A binder at this site has to cover nonpolar side chains on a largely helical surface while accommodating the hydroxyl groups and charged residues that lie among them. The target is an anti-sigma factor antagonist from Paracoccaceae, and the binder is a nanobody. All structures and binding changes described here are computational predictions, not observations.

Target sequence: MNVREQERGNVLVLSIDEKRLDAHKAPRLREEIISRIDQGRHLIVIDLAATEFMDSSGLGALVSCLKRLGPQGGIAVASIGSSVSRLFSLTRMNRVFSLHDSVDEAVAQLES

Starting nanobody: EVQLVESGGGLVQAGGSLRLSCVASGITSSLPLLAWYRQPPGNERDWVATIIEDLPIYADSVKGRFTVSRDNAKNTLYLQMNSLEPEDTATYYCWDFTRQIWGQGTLVTVSS

This is the structural model for those sequences.
Amino acid sequence: MNVREQERGNVLVLSIDEKRLDAHKAPRLREEIISRIDQGRHLIVIDLAATEFMDSSGLGALVSCLKRLGPQGGIAVASIGSSVSRLFSLTRMNRVFSLHDSVDEAVAQLES
Amino acid sequence: EVQLVESGGGLVQAGGSLRLSCVASGITSSLPLLAWYRQPPGNERDWVATIIEDLPIYADSVKGRFTVSRDNAKNTLYLQMNSLEPEDTATYYCWDFTRQIWGQGTLVTVSS
Repeated sequence: MNVREQERGNVLVLSIDEKRLDAHKAPRLREEIISRIDQGRHLIVIDLAATEFMDSSGLGALVSCLKRLGPQGGIAVASIGSSVSRLFSLTRMNRVFSLHDSVDEAVAQLES
Repeated sequence: EVQLVESGGGLVQAGGSLRLSCVASGITSSLPLLAWYRQPPGNERDWVATIIEDLPIYADSVKGRFTVSRDNAKNTLYLQMNSLEPEDTATYYCWDFTRQIWGQGTLVTVSS
């Protein structure tokens, strides 16, 4: 799994280079994000511009990361396609994660 | 084959409590992604609560009064309903997002 990092002030942007985030990829997704949380990163944007599909396993990985982070930080999700957006809506996880059309919007939200 | 069976419904006075159960039978390998919905008489099914990786989320109308929880060892989803109001009268259904199946429903009637 290729993950590109970008620093935007206090916000870490992680661009996930995976077309599908399913049961096969979910453990690595969780590991990549949790490792940055454990290194002290509290404000994280997950850029899913490359992702065309996510199922409940991928969503569970993001939830696990949010639980690890706790109340002191924040995770925003950016650049989601229609299929991924639908998963968040159907599960009501759009009420838990800040969802944004762009990385810039997500960064602005977390810095506010 | 996976089946969802709800139980615990009944008649209760306003201000009372009930605990609903949804047992997922036939589970072989993957933990179900489950939610509670309810259908008031003559109305559409409305979302009540979702739980993913033990992170619960609630509809605004039940927040603070209802608690969703899960016992993974028993493949059972619970809904603890406190401070019940006549408006909570509905058939309550369990929904599995992964398998896209409903349970049969359990009727809750809250009298004034």

Residues are numbered sequentially along each chain, not by an antibody scheme, and every substitution is in the binder. At the start, the binder's CDR2 covers target Leu59, Gly60, Val63, Met93 and Val96. CDR1 reaches target Ser56, CDR3 meets Ser56, Leu90 and Thr91, and the framework lies against Arg92 and Arg95. Each variant is compared with the working design, the best one up to that point.

## Variant 1

With Ile52→Val, Glu53→Gly, Ile57→Val and Thr98→Asn, predicted affinity falls. In CDR2, Ile52 originally touches target Leu59, Val63 and Met93, Glu53 meets Gly60, Val63 and Lys67, and Ile57 meets Arg92, Met93 and Val96. In CDR3, Thr98 hydrogen-bonds to target Ser56. The variant cannot be placed reliably on the target, so its contacts are unknown. Shortening three CDR2 side chains together may remove too much surface.

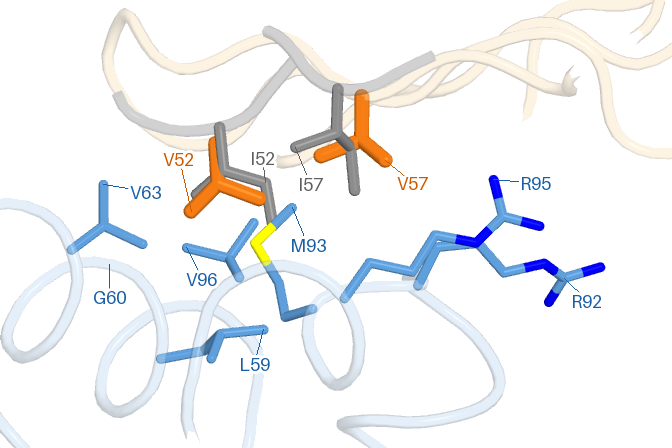
Ile52→Val and Ile57→Val near target Leu59, Val63 and Met93, with old side chains gray, new ones orange and target residues blue. The close-ups each come from a single predicted structure, whose polar contacts are dashed; the text goes by what most predictions agree on, which may be fewer bonds.

## Variant 2

If Leu33→Tyr, Thr50→Tyr, Leu55→Gln and Ile57→Tyr are applied, binding is predicted to drop sharply. The original residues contact target Ser56, the Thr91 backbone, Val63 and the region around Met93, respectively. No dependable bound arrangement emerges. Three new aromatic rings may crowd the interface, and glutamine brings a polar amide to a nonpolar contact, but these effects cannot be separated.

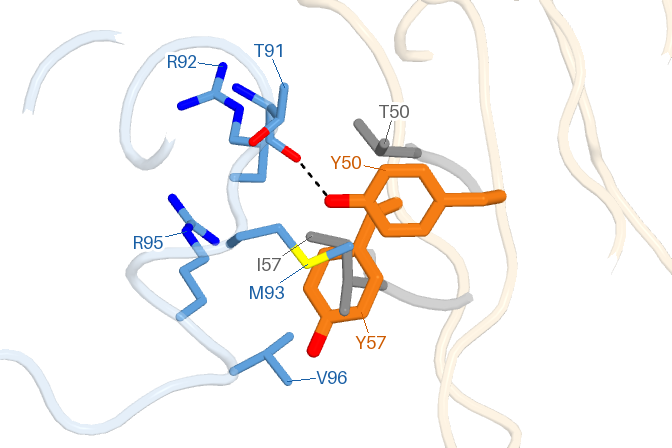
Ile57→Tyr and Thr50→Tyr beside target Thr91, Arg92, Met93, Arg95 and Val96.

## Variant 3

For predicted binding, the CDR2 pair Asp54→Asn and Tyr58→Ile is detrimental. Asp54 only grazes target Lys67, while Tyr58 forms a backbone hydrogen bond with target Arg95. The variant's position on the target is uncertain. Asparagine removes a negative charge near the lysine, and β-branched isoleucine might disturb the local backbone, so either could contribute.

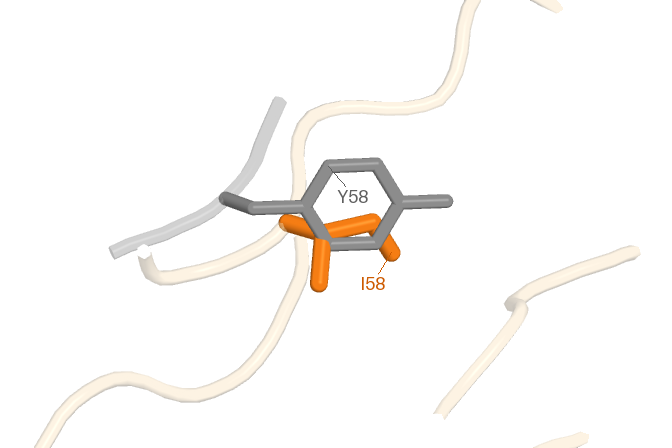
Tyr58→Ile, with no target residue close enough to be drawn.

## Variant 4

The combination of Ile52→Asn, Leu55→Tyr and Tyr58→Val seems, in the prediction, to hurt greatly. Ile52 and Leu55 both rest against target Val63, and Tyr58 supplies the backbone bond to target Arg95. The model finds no convincing complex. Burying an asparagine amide among target Leu59, Val63 and Met93 is a plausible cost, though the other two substitutions may share the responsibility.

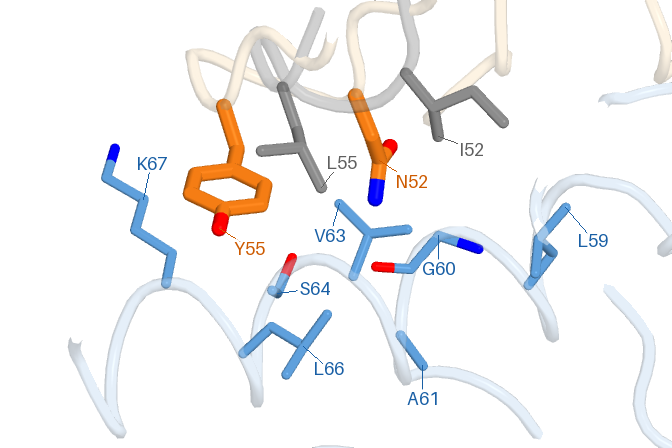
Ile52→Asn and Leu55→Tyr beside target Leu59, Gly60, Val63 and Lys67.

## Variant 5

The binder with Pro32→Asn, Ile57→Val and Thr98→Asn is expected to bind more avidly than the working design. In CDR1, Asn32 brushes target Ser56 and Ser57, where proline has no lasting contact. Val57 keeps target Met93 and trades Arg92 and Val96 for Arg95, while Asn98 preserves the hydrogen bond to target Ser56. Binder Leu33, Thr50 and Ile52 gain contacts with target Thr91, Met93 and Gly60, respectively, suggesting a closer overall fit.

All three substitutions are carried forward, with no way to apportion credit. Two also appear in variant 1, which points to position 52 or 53 as the difficulty there, unless Asn32 compensates here.

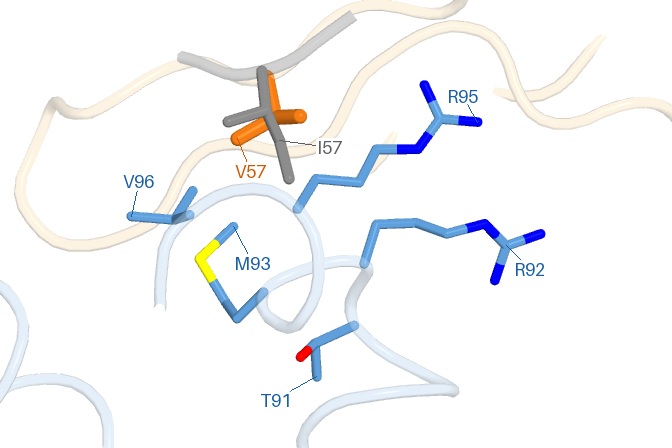
Ile57→Val beside target Arg92, Met93, Arg95 and Val96.

## Variant 6

Pro56→Ala renders the binder more potent in predicted binding. Neither residue at this CDR2 position makes a persistent contact, so the effect is probably indirect, through release of proline's backbone constraint. Binder Asp54 now forms a salt bridge with target Lys67 and Thr50 settles against target Thr91, while Glu53 loses its backbone hydrogen bond to Lys67. Ala56 joins the working design.

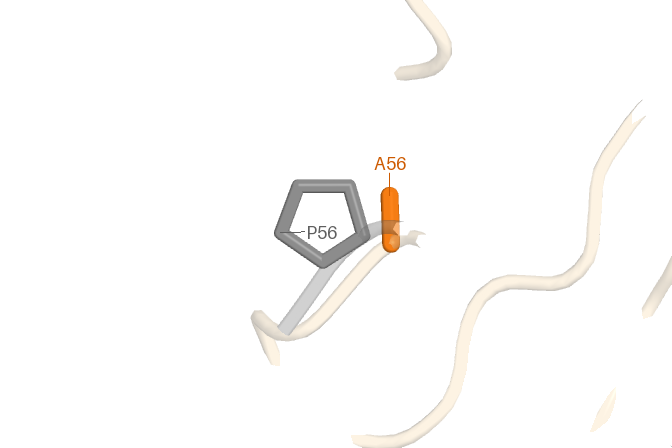
Pro56→Ala, with no target residue near enough to be shown.

## Variant 7

For the Phe97→Arg and Asn98→Glu variant, predicted affinity falls steeply. In CDR3, Phe97 lies against target Leu90 and Thr91, and Asn98 hydrogen-bonds to target Ser56. The altered binder has no trustworthy placement. Both substitutions put charges against uncharged partners, where the cost of shedding water is probably not repaid.

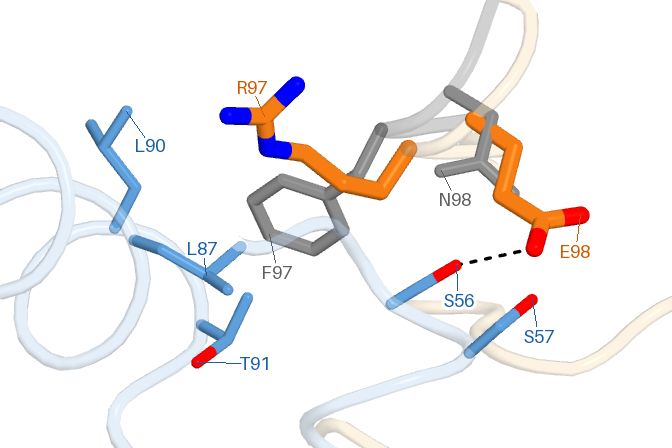
Phe97→Arg and Asn98→Glu near target Ser56, Leu87, Leu90 and Thr91.

## Variant 8

If Leu33→Ala, Ala59→Val and Phe97→Ser are introduced, computed binding goes down a long way. Ala33 keeps target Ser56 but loses Thr91, and position 59 remains marginal to target Arg95. Ser97 only skims target Ser56, Leu87 and Thr91, leaving the ring's contact with Leu90 unreplaced.

Binder Tyr37 and Asn98 gain hydrogen bonds to the target backbone, but Ile52 leaves target Gly60, and binder Lys63 approaches the like-charged target Arg95. Loss of the aromatic ring is a likely cause, although it is not isolated here.

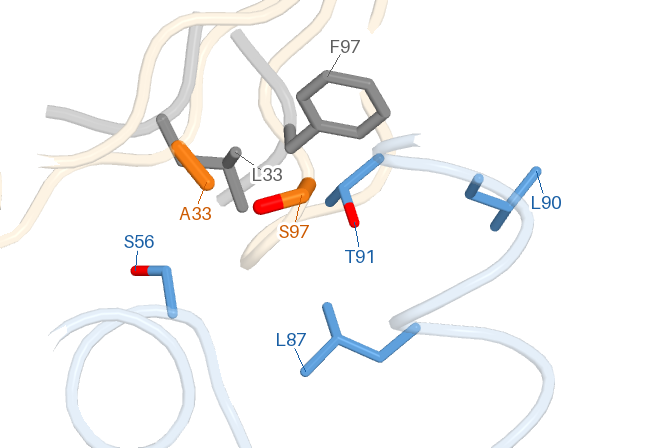
Phe97→Ser and Leu33→Ala beside target Ser56, Leu87, Leu90 and Thr91.

## Variant 9

As far as modelled binding goes, Asp54→Thr with Leu55→Val is unfavorable. Threonine reduces the salt bridge with target Lys67 to a hydrogen bond. Leu55 by now spans target Val63, Met93 and Val96, whereas the shorter valine reaches only Val63. Weaker electrostatics and reduced nonpolar coverage could each account for the loss.

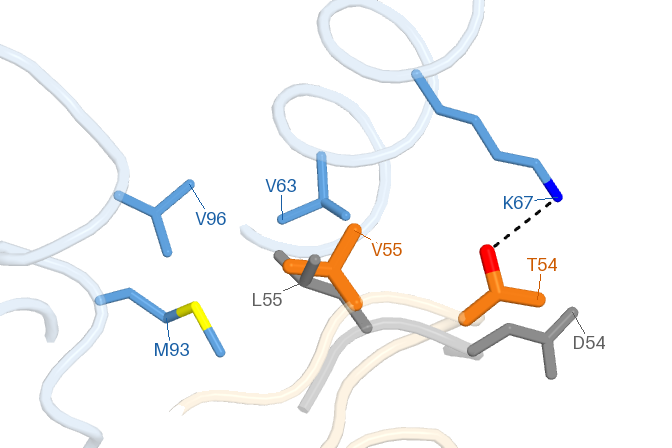
Leu55→Val and Asp54→Thr beside target Val63, Lys67, Met93 and Val96.

## Variant 10

The Leu33→Ala and Asp54→Tyr pair appears to help predicted binding. Tyr54 exchanges the salt bridge for packing against target Val63 and Lys67, whose long aliphatic stem can suit an aromatic ring. Ala33 loses target Thr91 and retains only a glancing contact with Ser56. Binder Ile52 picks up target Thr91 but leaves Gly60, Thr50 leaves target Met93, and framework Asp60 loses its salt bridge to target Arg95.

The tyrosine's packing may outweigh these losses, but neither substitution is tested alone. Both are carried forward. The tolerance of Ala33 here makes it a less likely cause of the loss in variant 8.

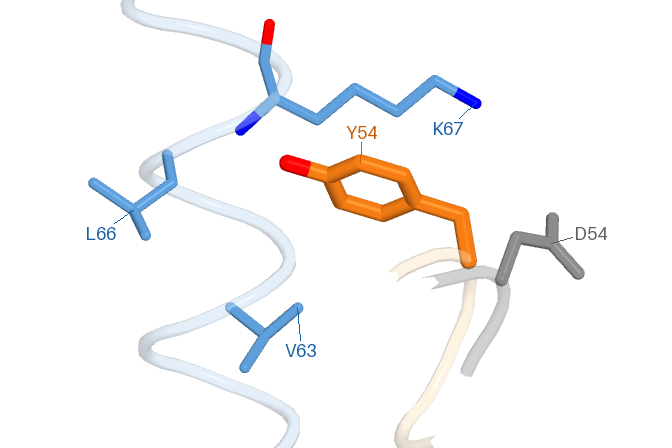
Asp54→Tyr beside target Val63, Leu66 and Lys67.

## Variant 11

With Ile52→Met, the binder is predicted to bind about as avidly as the working design. Methionine keeps target Leu59, Val63 and Met93, adds Ser56 and Gly60, and gives up Thr91. Binder Leu31 and Ala33 gain contacts with target Ser57 and Ser56, while Glu53 shifts from target Gly60 to Ser64. The patch seems to accept a flexible nonpolar chain without rewarding its extra reach, and Ile52 stays.

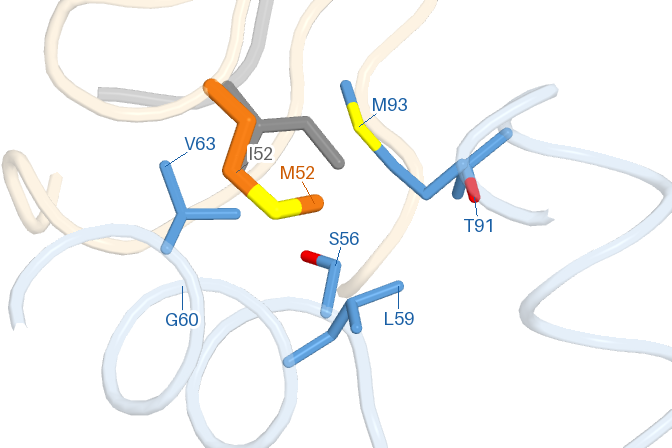
Ile52→Met among target Ser56, Leu59, Gly60, Val63, Thr91 and Met93.

## Variant 12

Phe97→Met renders the binder much less potent in computed binding. Methionine touches target Ser56, Leu87 and Thr91 but not Leu90, and binder Ile52 loses target Val63. New contacts from binder Asn32 to target Ser56 and Ser57, and from Leu55 to target Met93, do not compensate. This single substitution suggests that hydrophobicity alone is insufficient and that the flat, rigid ring matters, consistent with the arginine and serine variants.

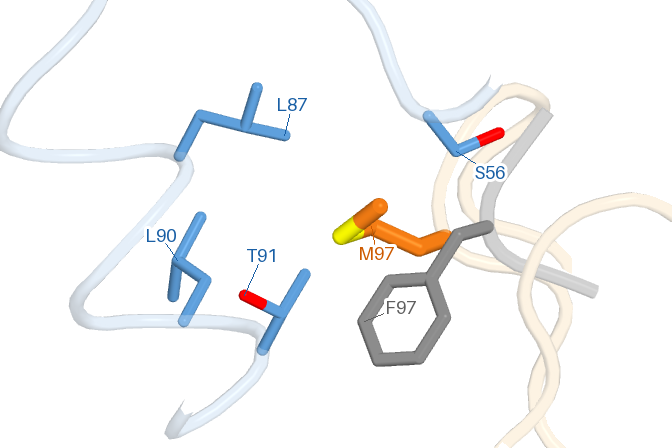
Phe97→Met beside target Ser56, Leu87, Leu90 and Thr91.

## Variant 13

For the Ile52→Val, Glu53→Ala and Tyr54→Asp variant, predicted affinity stays roughly level. Val52 retains target Leu59, Val63 and Met93 but not Thr91. Ala53 has only faint contact with target Gly60, Val63 and Ser64, and Asp54 with Lys67, where the larger residues pack closely. Binder Leu55 gains target Lys67 and Met93, and Ala33 forms a backbone hydrogen bond with target Ser56. Gains and losses may cancel, and the working design is unchanged.

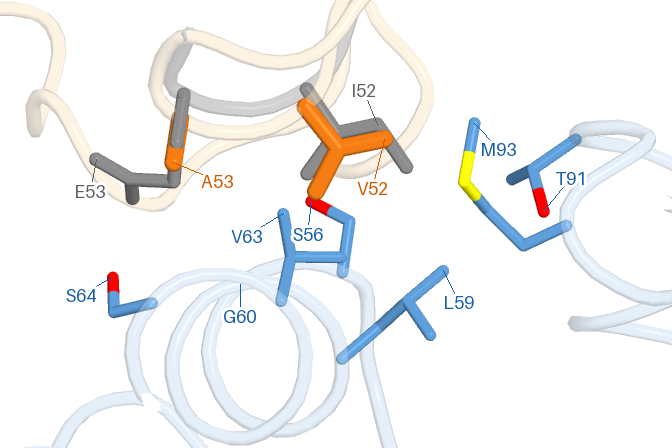
Ile52→Val and Glu53→Ala near target Leu59, Gly60, Val63, Ser64 and Met93.

## Variant 14

If Ile52→Val is applied alone, binding is expected to go up. Valine again keeps target Leu59, Val63 and Met93 and releases Thr91. Binder Asn32 now rests against target Ser56 and Ser57 and hydrogen-bonds to the latter, so the smaller side chain may let CDR1 seat more closely. Val52 is carried forward. By comparison, the other two substitutions in variant 13 appear jointly to offset this benefit.

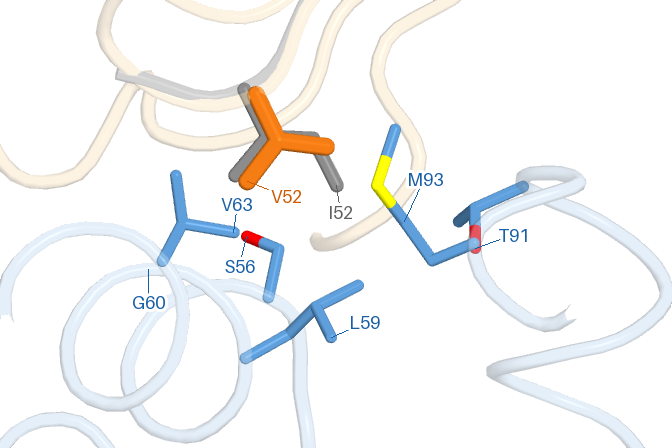
Ile52→Val among target Ser56, Leu59, Gly60, Val63, Thr91 and Met93.

## Variant 15

In terms of predicted binding, Glu53→Val is essentially neutral. Both side chains lie against target Gly60 and Val63. This suggests that glutamate contributes through its carbon atoms and that its charge is dispensable. The working design keeps Glu53.

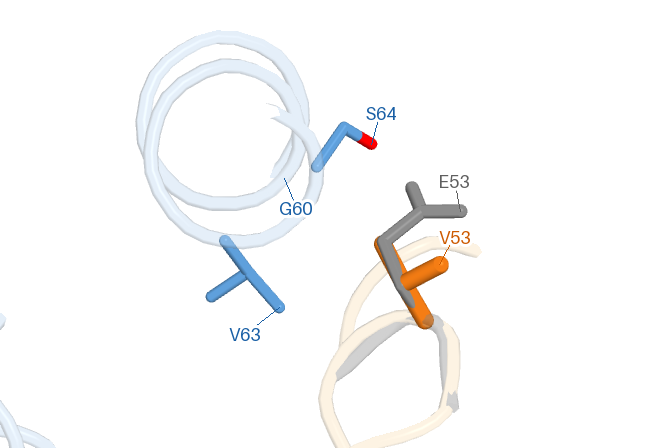
Glu53→Val beside target Gly60, Val63 and Ser64.

## Variant 16

Together, Asn32→Ile, Glu53→Val, Tyr54→Asp and Arg99→Ser seem to help, according to the model. Ile32 keeps target Ser56 but loses Ser57 and its hydrogen bond. Val53 holds target Gly60 and Val63, while Asp54 gives up Val63 and both packs against target Lys67 and forms a salt bridge with it. Position 99 in CDR3 makes no stable contact before or after, and binder Asn98 loses its contacts with target Asp55 and Ser56.

The restored salt bridge may contribute, but the contacts do not fully explain the gain. All four substitutions enter the working design.

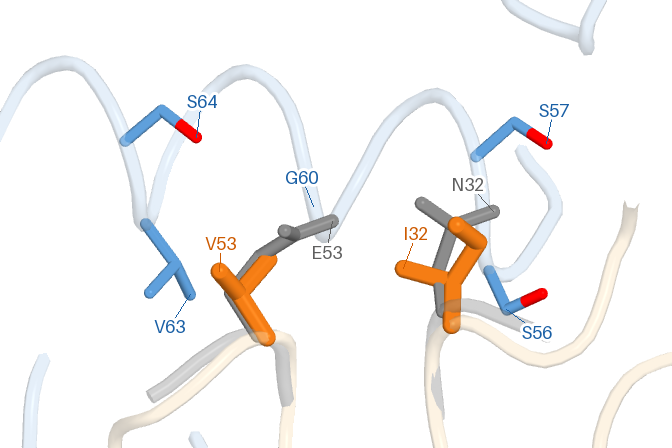
Glu53→Val and Asn32→Ile near target Ser56, Ser57, Gly60, Val63 and Ser64.

## Variant 17

The binder with Val53→Gly should, by prediction, bind less avidly than the working design. Contact with target Gly60 and Val63 disappears, and neighboring Asp54 no longer packs against target Lys67. Target Gly60 has no side chain, so the binder probably needs to supply one to fill that space. Glycine may also loosen CDR2, and the same substitution could have contributed to the loss in variant 1. Val53 is retained.

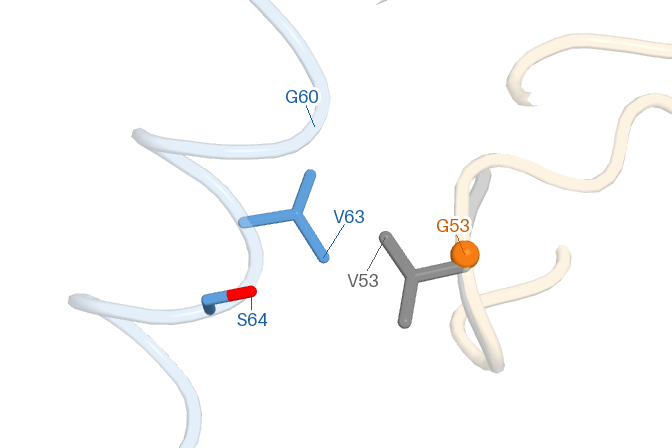
Val53→Gly beside target Gly60, Val63 and Ser64.

## Variant 18

Asp54→Leu renders the binder less potent in modelled binding. Both the salt bridge and the packing with target Lys67 vanish, and leucine finds no consistent partner. Given the earlier result with tyrosine, the position seems to benefit from engaging this lysine, by charge or with a broad ring, and not from hydrophobicity as such. Asp54 is retained.

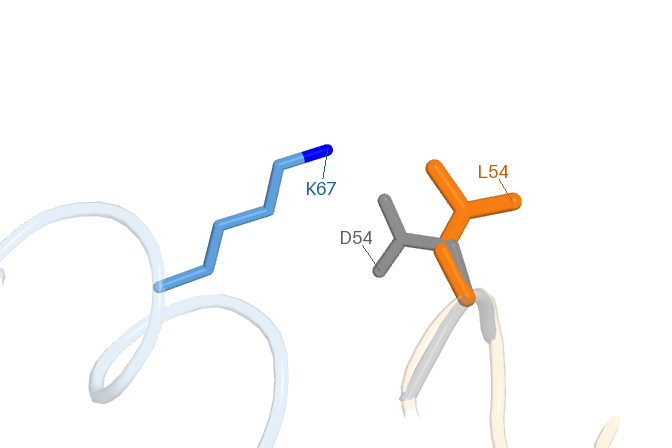
Asp54→Leu beside target Lys67.

## Resulting design

The best design overall is variant 16, which is predicted to bind far better than the starting nanobody and has a confidently modelled interface. It carries Pro32→Ile, Leu33→Ala, Ile52→Val, Glu53→Val, Pro56→Ala, Ile57→Val, Thr98→Asn and Arg99→Ser.

Final sequence: EVQLVESGGGLVQAGGSLRLSCVASGITSSLIALAWYRQPPGNERDWVATIVVDLAVYADSVKGRFTVSRDNAKNTLYLQMNSLEPEDTATYYCWDFNSQIWGQGTLVTVSS

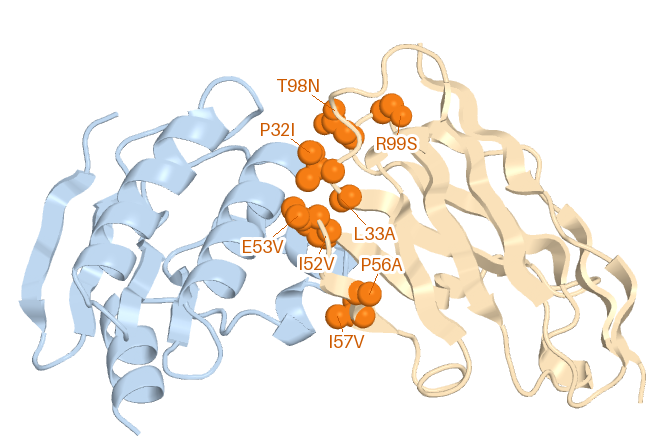
The whole final complex, with the target pale blue, the binder pale orange and side chains that differ from the start as orange spheres.

## What the predictions favor

The predictions favor a CDR2 that covers target Leu59, Gly60, Val63, Met93 and Val96 with modestly sized aliphatic side chains. At binder position 52, valine is preferred to isoleucine, which methionine only matches. Position 53 needs a side chain against target Gly60 and Val63, with valine and glutamate serving similarly. Leu55 spans the patch, Val57 covers target Met93, and alanine is preferred to proline at binder position 56. Position 54 does best engaging target Lys67, as aspartate does through a salt bridge and tyrosine through packing.

Outside CDR2, the clearest preference is for Phe97 against target Leu90 and Thr91, since every variant replacing it has much weaker predicted binding. Binder Ile32 covers target Ser56. Trp47 against target Arg92 and Arg95, Thr50 bonded to the Thr91 backbone, and Tyr58 with its backbone bond to Arg95 complete the interface, although none is tested alone.

The predictions argue against methionine at binder position 97, glycine at 53 and leucine at 54. With less certainty, because the substitutions come in groups, they also disfavor polar or charged residues on the nonpolar contacts, a shorter side chain at 55, and several bulky aromatics introduced at once.